The surface that the binder covered was a patch of β-strands rich in aromatic side chains, bordered by acidic residues and the end of a helix. It belonged to a DUF4304 domain-containing protein from Bacillales, and the binder, an 89-residue helical minibinder, lay against it with its second and third helices. All structures and effects on binding described here were computed predictions, not laboratory measurements.

Target sequence: MVMNYFKKLFSREFGPFATEFASSLGYNTWKEAQKNSYAIFFTENDDFWFATELTGGQWAVWKEEGQMPYHFTVFSTWNEAITYLRGLFDESALPERHWIKNAPKKKVGDLVDKETQIQILLDGSALVFACETLGVKDMRTHKYSEVFTVSYEEVYEYISIHGLPQGESTSKGAQGEGFHYYKKDGKWYTFFRESGQISDEKKFDDEELGKNISSQPCCN

Starting binder: MTNKEMKAIAKAVLDAAEAGVDELEKELGLEDPLNEMFIRMLRRLIRRYRKLNEKVKFKTEEGLELFINSFAEGMKNIVEFYLIRKERQ

Folding the sequences together gives this model.
């Protein structure tokens, strides 16, 4: 009891409060959260601004102010997060030397446009592509978000517009990892399998699907 | 040990840490903004613990030990933050 009081009083960057903040960002430990956090700028009043990559590929922007857990704002991409932070920096009229240049670790998926990523997913090639891209034999210790930057919503929107792959009634490797689809009782179903778990199952009526996606030139 | 004596020990630890930060600043230089942020973080931690030392009343040596260990862990965390990001550059 007395020990917990002193821990709260003396260290707000450690212990239960840091673990709580790390958990809010999707990490098991504060050290893991820090490895994925980038220092962006500091002010004359020693306010320190950060961007943290979330486990889903989004970005949290936060400032060290008050006690952990810190409030944060979520952005879909690094570019959106850094643009927001640059705006705050410019409004602060700080010298450029307060801005810390960052190049976050490059997601290999950012080397391939979103339509191509979706085509890789729909072709049942997610595992092969991810392994080749990361130079690994399997994805047991990796996440597909290290390779793919498209969201499931973007994939579903693409399917709603362009339809499922031409001539396929069932995705390849239905028991394997990656994106899957099948037809049952006149309806189409999609889901994603990762580490033996199924997520993001969605149903489509035939009329809701677009035509053959092979006829759309923008679907690279 | 008295409260006054324990506060003097805490102050001595903070004074030594500040002297170490002064030497780090000279060695690293502040031209790299990451270095400047690192030094600012260390100095802010020292200022926070100086204010805490002014306000606390140490009743036991265990309380003093907790103060010092908590401060040292804060310093360690900032160093780890810096090293992770410096290696990444």
């Amino acid at each position: 009891m007395v020990m917990n009081y002193f821990k709260k009083l003396f260290s707000r960057e450690f212990g239960p409060f840091a673990t709580e903040f790390a958990s809010s960002l999707g990490y098991n430990t504060w050290k893991e959260a820090q490895k994925n956090s980038y220092a962006i700028f500091f002010t004359e009043n020693d306010d320190f601004w950060f961007a943290t990559e979330l486990t889903g590929g989004q970005w949290a922007v936060w400032k060290e102010e008050g006690q952990m857990p810190y409030h944060f704002t979520v952005f879909s991409t690094w570019n959106e997060a850094i643009t927001y932070l640059r705006g705050l920096f410019d409004e602060s009229a700080l010298p450029e030397r307060h801005w810390i240049k960052n190049a976050p670790k490059k997601k290999v998926g950012d080397l391939v446009d979103k339509e191509t990523q979706i085509q890789i997913l729909l072709d049942g090639s997610a595992l092969v592509f991810a392994c080749e891209t990361l130079g690994v034999k399997d994805m047991r210790t990796h996440k597909y978000s290290e390779v793919f930057t498209v969201s499931y919503e973007e994939v579903y929107e693409y399917i709603s517009i362009h339809g499922l792959p031409q001539g396929e009634s069932t995705s390849k490797g239905a028991q394997g990892e990656g994106f899957h689809y099948y037809k049952k009782d006149g309806k189409w179903y999609t889901f994603f399998r990762e580490s033996g778990q199924i997520s993001d199952e969605k149903k489509f009526d035939d009329e809701e699907l677009g035509k053959n996606i092979s006829s759309q030139p923008c679907c690279n | 040990m008295t409260n006054k004596e324990m506060k003097a020990i805490a102050k001595a630890v903070l004074d030594a840490a500040e002297a170490g930060v002064d030497e780090l600043e000279k060695e690293l230089g502040l031209e790299d903004p990451l270095n400047e942020m690192f030094i600012r973080m260390l100095r802010r931690l020292i200022r926070r613990y100086r204010k805490l030392n002014e306000k606390v009343k140490f009743k036991t040596e265990e309380g003093l030990e907790l103060f010092i260990n908590s401060f040292a862990e804060g310093m360690k965390n900032i160093v780890e933050f810096y090293l992770i990001r410096k290696e990444r550059q």

Each trial altered the reference, meaning the best design up to that point, which at first was the starting binder.

The first trial was R44G/Y49N, both in helix 2. The binder's Arg44 had rested on the target's Phe48, formed a salt bridge with Glu64 and hydrogen-bonded to the backbone of Asp46, whereas binder Tyr49 had no lasting contact. The edits yielded a far looser predicted binder. The pose shifted, Gly44 and Asn49 only grazed the target, and binder Met37 lost target Ala39 and Phe42. Glycine probably removed a support over Phe48 and may have weakened the helix, although its effect was not separated from that of Y49N.

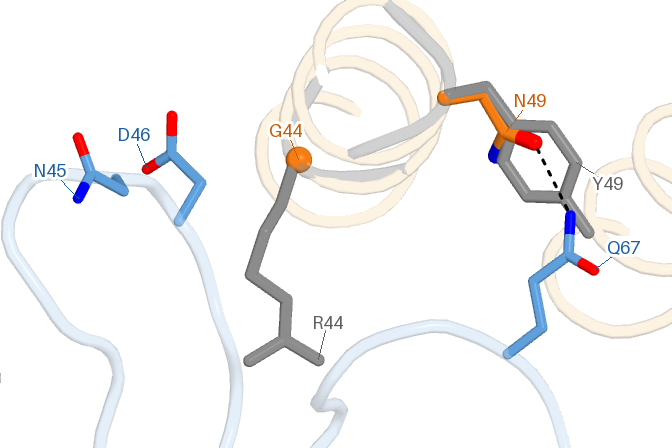
R44G/Y49N near target Asn45, Asp46 and Gln67, with the old binder laid onto the new pose, old side chains in gray, new ones in orange and target residues in blue. Only one of the repeated predictions is pictured each time, with dashes for its possible hydrogen bonds; the discussion ignores those that don't recur across predictions.

Trial 2, F81Y, added a hydroxyl to a helix 3 ring that had lain against the target's Ala39 and Phe50. The prediction was a much worse binder. Tyr81 sat against target Gln34 and hydrogen-bonded to the backbone of Ser37 and Ala39, but the binder moved, and its Met37 lost target Phe42 and Phe50. Satisfying the hydroxyl seemed to come at the expense of nonpolar packing.

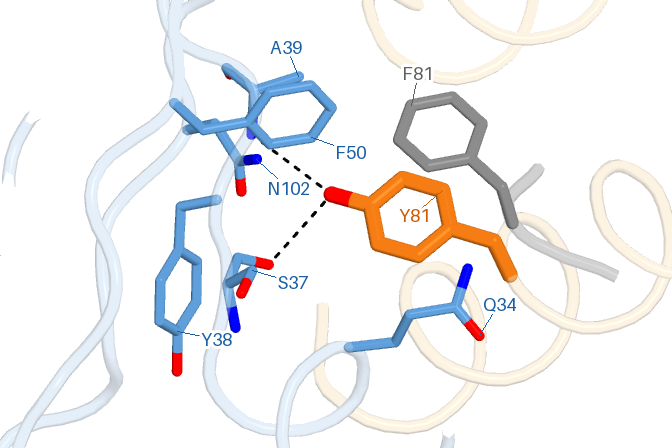
F81Y among target Gln34, Ser37, Ala39 and Phe50.

In trial 3, R85N shortened a helix 3 residue that had hydrogen-bonded to the target backbone at Gln34 and Ser37. The mutant was expected to bind far more avidly than the reference, and took its place. Asn85 bonded to the backbone of target Ala39 and to Asn102. Although binder Phe81 left Ala39, the binder's Leu34, Met37 and Phe38 gained contacts with target Ile100, Phe41 and Ala39, respectively. The short amide, able both to donate and to accept hydrogen bonds, probably let the helices settle more closely on the strands.

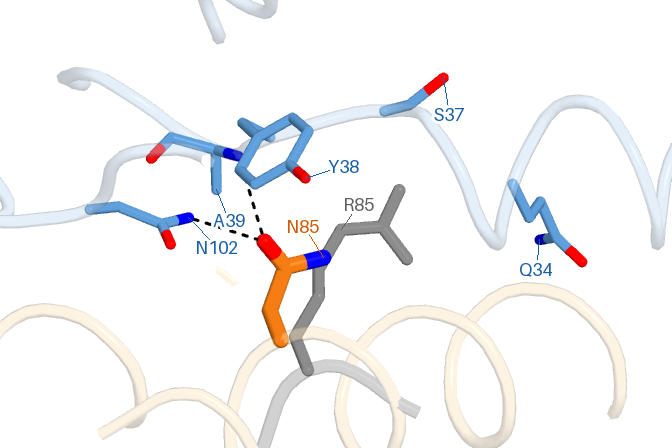
R85N with target Gln34, Ser37, Ala39 and Asn102.

Trial 4 was F58V/I84H. Phe58, in a binder loop, had touched the target's Phe10, and Ile84 in helix 3 had leaned on target Gln34 and Lys35. Predicted binding was diminished. His84 kept both partners, while Val58 merely brushed target Phe6. Either the loss of an aromatic contact or the greater polarity of histidine could have been responsible.

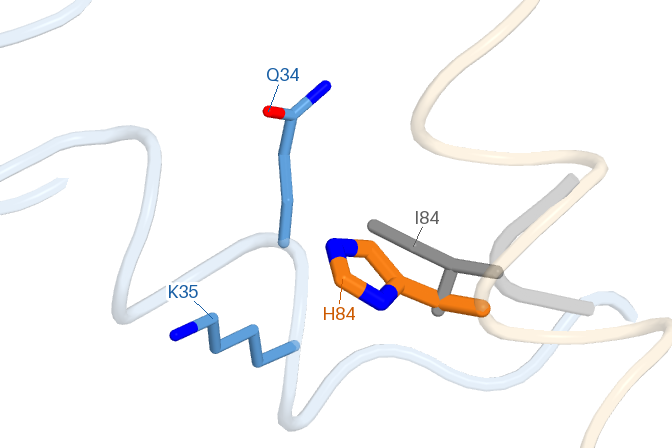
I84H beside target Gln34 and Lys35.

Trial 5, L30F/L66Q, replaced two binder leucines. The backbone of Leu30, in a loop, had hydrogen-bonded to target Arg97, and Leu66 in helix 3 had touched target Phe10. The computed verdict was neutral, and the reference stood. Phe30 scarcely reached Arg97 and Gln66 had no regular partner, which suggested that neither original contact contributed much.

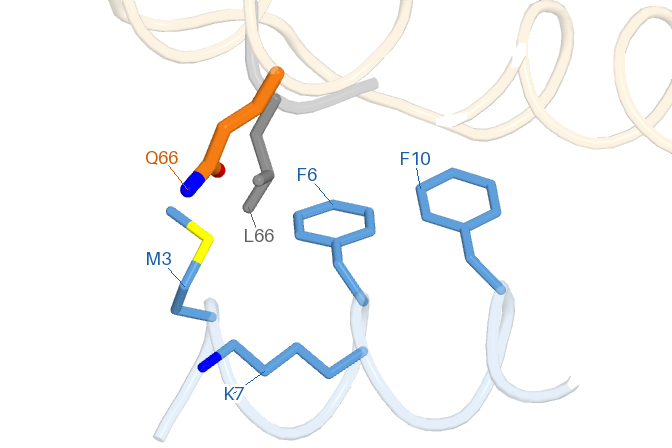
L66Q near target Met3, Phe6, Lys7 and Phe10.

Trial 6 was L34Y/N77F. Leu34 in helix 2 had met the target's Ile100, and Asn77 in helix 3 had bonded through its backbone to target Gln34. Applied to the reference, the pair gave a looser binder in the model. Tyr34 stayed on Ile100, and Phe77 reached target Trp30, Trp62, Glu64 and Met68, but the binder's Phe38 and Phe81 lost target Phe50 and Gln34, respectively. The larger rings may have gained their contacts by disturbing more useful ones.

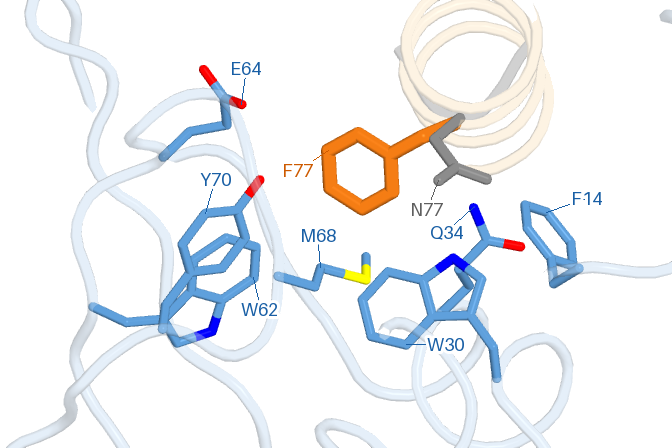
N77F among target Trp30, Gln34, Trp62, Glu64 and Met68, with the old binder laid onto the new pose.

Trial 7, N77V/I84L, returned to two helix 3 positions, of which Asn77 had made the backbone bond to target Gln34 and Ile84 had covered Gln34 and Lys35. The result was a worse predicted binder. Val77 and Leu84 kept those same interactions, so the contacts did not explain the decline.

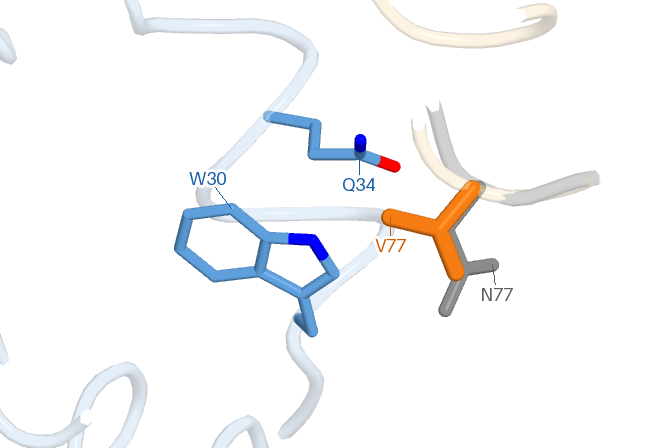
N77V beside target Trp30 and Gln34.

Trial 8 was P33Q/F81P. Pro33, early in helix 2, had touched target Arg97 and Ile100, while binder Phe81 had by then nestled among target Gln34, Ser37, Phe50 and Trp62. The mutant was expected to bind far less avidly than the reference. It could not be placed reliably on the target, leaving its contacts unknown. Proline at 81 was a plausible cause, since it removed the ring and a backbone hydrogen bond donor within a helix, but P33Q may have contributed.

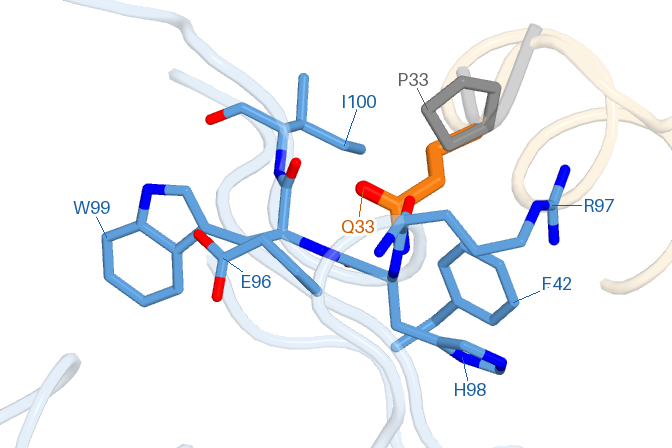
P33Q near target Phe42, Arg97 and Ile100, with the variant laid onto the earlier design's pose.

In trial 9 the edits were R44K/F71V. Binder Arg44 had lain across target Phe48, paired with Glu64 and bonded to the backbone of Asp46 and Glu64; Phe71 in helix 3 had no persistent target contact. Modelled binding was enhanced, and this variant, still carrying R85N, became the reference. Lys44 kept all but the backbone bond to Glu64, and Val71 remained off the target. Lysine may have fitted the site more easily, or valine may have adjusted the binder's own packing, but the contacts gave no clear reason to credit either.

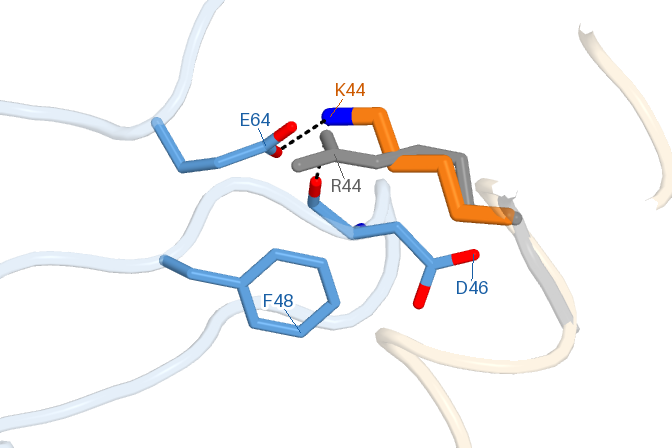
R44K with target Asp46, Phe48 and Glu64, the old binder overlaid on the new pose.

Trial 10 was L24P/R40F. Leu24 in helix 1 had no regular target partner, whereas Arg40 in helix 2 had stretched over target Phe42 and Phe48 and formed a salt bridge with Asp46. The verdict was a large predicted loss. Phe40 kept both aromatic contacts without the salt bridge, and binder Leu30 lost its bond to target Arg97. The missing charge could have mattered, as could a distortion of helix 1 by Pro24, which itself stayed clear of the target.

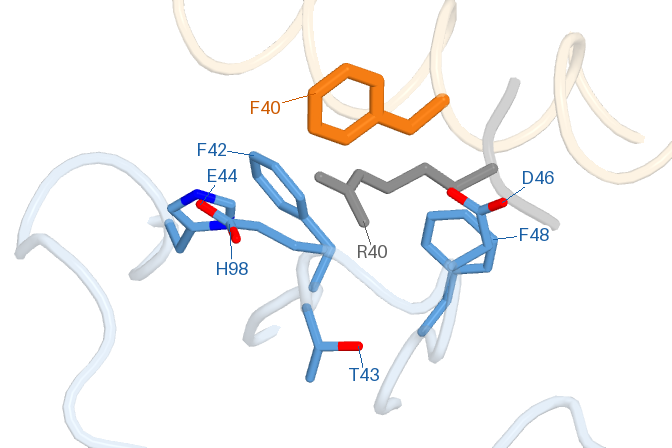
R40F among target Phe42, Glu44, Asp46 and Phe48.

Trial 11, L83Y, altered a helix 3 leucine that had made no sustained contact with the target. It yielded a binder predicted to be about equivalent to the reference and was not retained. Tyr83 found no partner either, so the larger ring was presumably accommodated outside the interface.

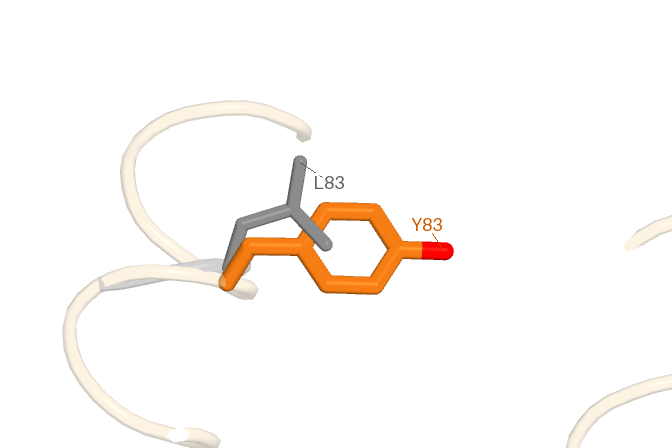
L83Y, with the old binder laid onto the new pose and no target residue near enough to draw.

Trial 12, L24A, trimmed the helix 1 leucine that lay off the interface. The model showed essentially no change in binding, and the reference stayed. Ala24 likewise did not engage the target. The leucine side chain thus appeared dispensable, which pointed to proline itself, R40F or both as the cause of the loss in trial 10.

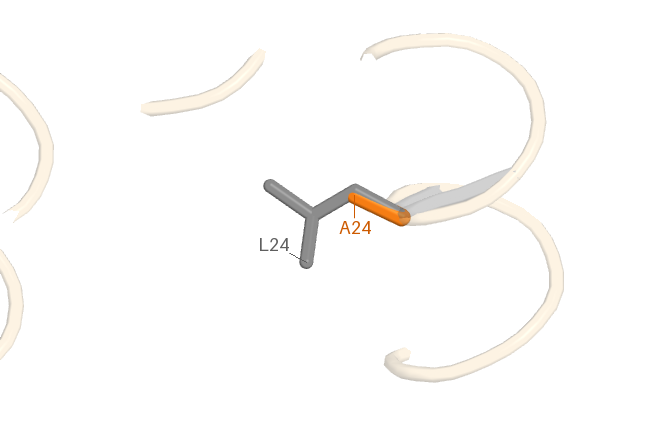
L24A, with the old binder overlaid on the new pose and no target residue within drawing range.

Trial 13 was R48Y/A72Y. Arg48 in helix 2 had paired with target Glu64 and lain against Gly66, bonding to its backbone; Ala72 in helix 3 had no stable contact. The mutant was expected to bind much as the reference did, and was set aside. Tyr48 leaned on target Arg12 instead, while Tyr72 stayed off the target. Either the arginine's bonds were worth little or the new contact compensated for them.

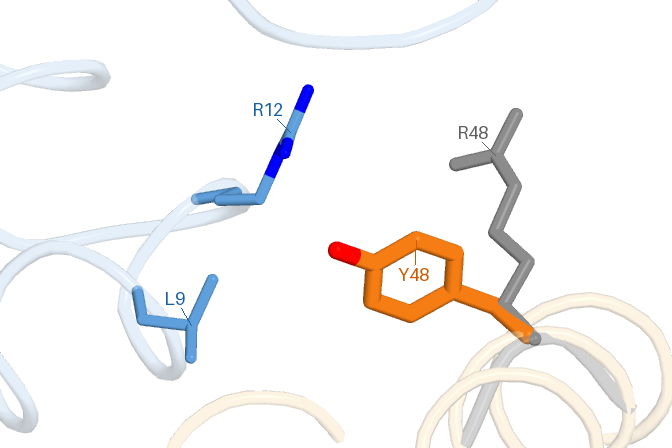
R48Y near target Leu9 and Arg12, with the old binder laid onto the new pose.

Trial 14, P33I/M37L, fell within helix 2. Pro33 had touched target Ile100, and Met37 had sat among target Ala39, Phe41, Phe42, Phe48, Phe50 and Ile100. Computed binding was diminished. Ile33 added contacts with target Phe42, Arg97 and His98, but Leu37 missed Phe41 and Phe50. Branched leucine probably could not reach into the aromatic cluster as flexible methionine had, though the loss of proline may also have counted.

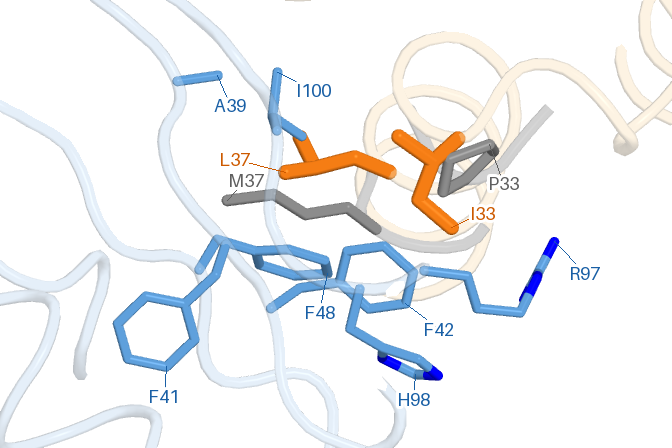
P33I/M37L with target Ala39, Phe41, Phe42, Phe48, Arg97, His98 and Ile100.

Trial 15 was K44L/E80D. Binder Lys44 had engaged target Phe48, Glu64 and the Asp46 backbone, while Glu80 in helix 3 had only skimmed target Gln34. The predicted verdict was neutral, and neither edit was kept. Leu44 retained just the packing on Phe48, and Asp80 brushed target Lys31. Taken with the glycine, arginine and lysine variants, this suggested that covering Phe48 mattered more at binder position 44 than carrying a charge.

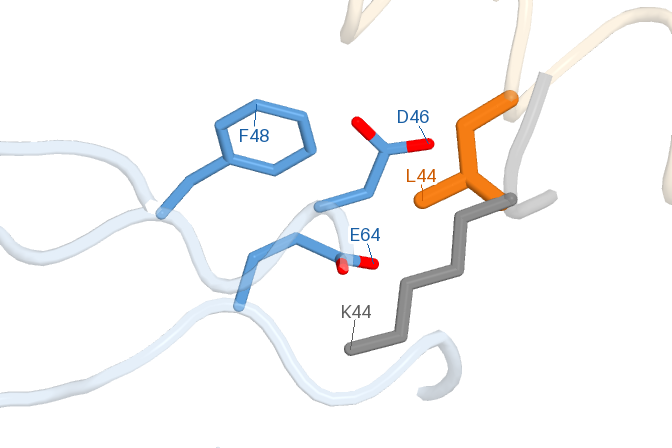
K44L beside target Asp46, Phe48 and Glu64.

Trial 16, V79I, enlarged a helix 3 residue that had no consistent target contact. It gave a binder on a par with the reference in the prediction and was not adopted. Ile79 also lacked a partner, so the extra carbon apparently added nothing to the interface.

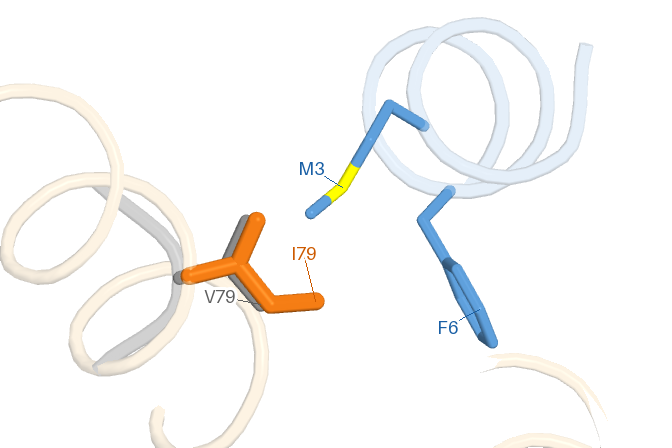
V79I near target Met3 and Phe6.

The best design overall was the variant from trial 9, which differed from the start by R44K/F71V/R85N. It ranked far above the starting binder in predicted binding, and its interface was modelled with confidence.

Final binder: MTNKEMKAIAKAVLDAAEAGVDELEKELGLEDPLNEMFIRMLRKLIRRYRKLNEKVKFKTEEGLELFINSVAEGMKNIVEFYLINKERQ

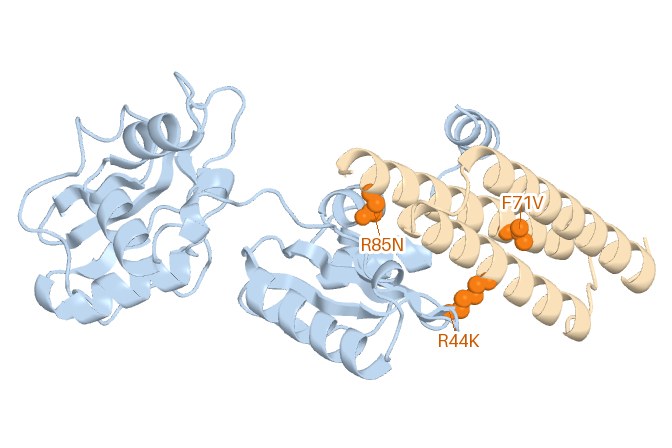
The whole final complex, with the target in pale blue, the binder in pale orange and the R44K/F71V/R85N side chains as orange spheres.

The predictions favored a binder whose helix 2 covered the target's aromatic strands with long, flexible side chains. Methionine at 37 lay at the center, supported by Met41 on target Phe48 and Phe50. Arginine at 40 combined packing with a salt bridge to target Asp46, and position 44 appeared to need enough hydrocarbon to cover Phe48, whether charged or not. On helix 3, where single edits gave the clearest evidence, the predictions favored phenylalanine over tyrosine at 81, and a short amide over arginine at 85, where it bonded to target Ala39 and Asn102.

On the weaker evidence of paired edits, they favored keeping the binder's Pro33, Met37, Arg40, Asn77 and Ile84, and avoiding new glycines or prolines within its helices. Binder positions 30, 48, 66, 72, 79, 80 and 83 tolerated the substitutions tried without predicted benefit. Extra contacts did not improve the predictions when they came with poorer coverage of the aromatic patch, as in the variants carrying Tyr81, Phe77 or Leu37.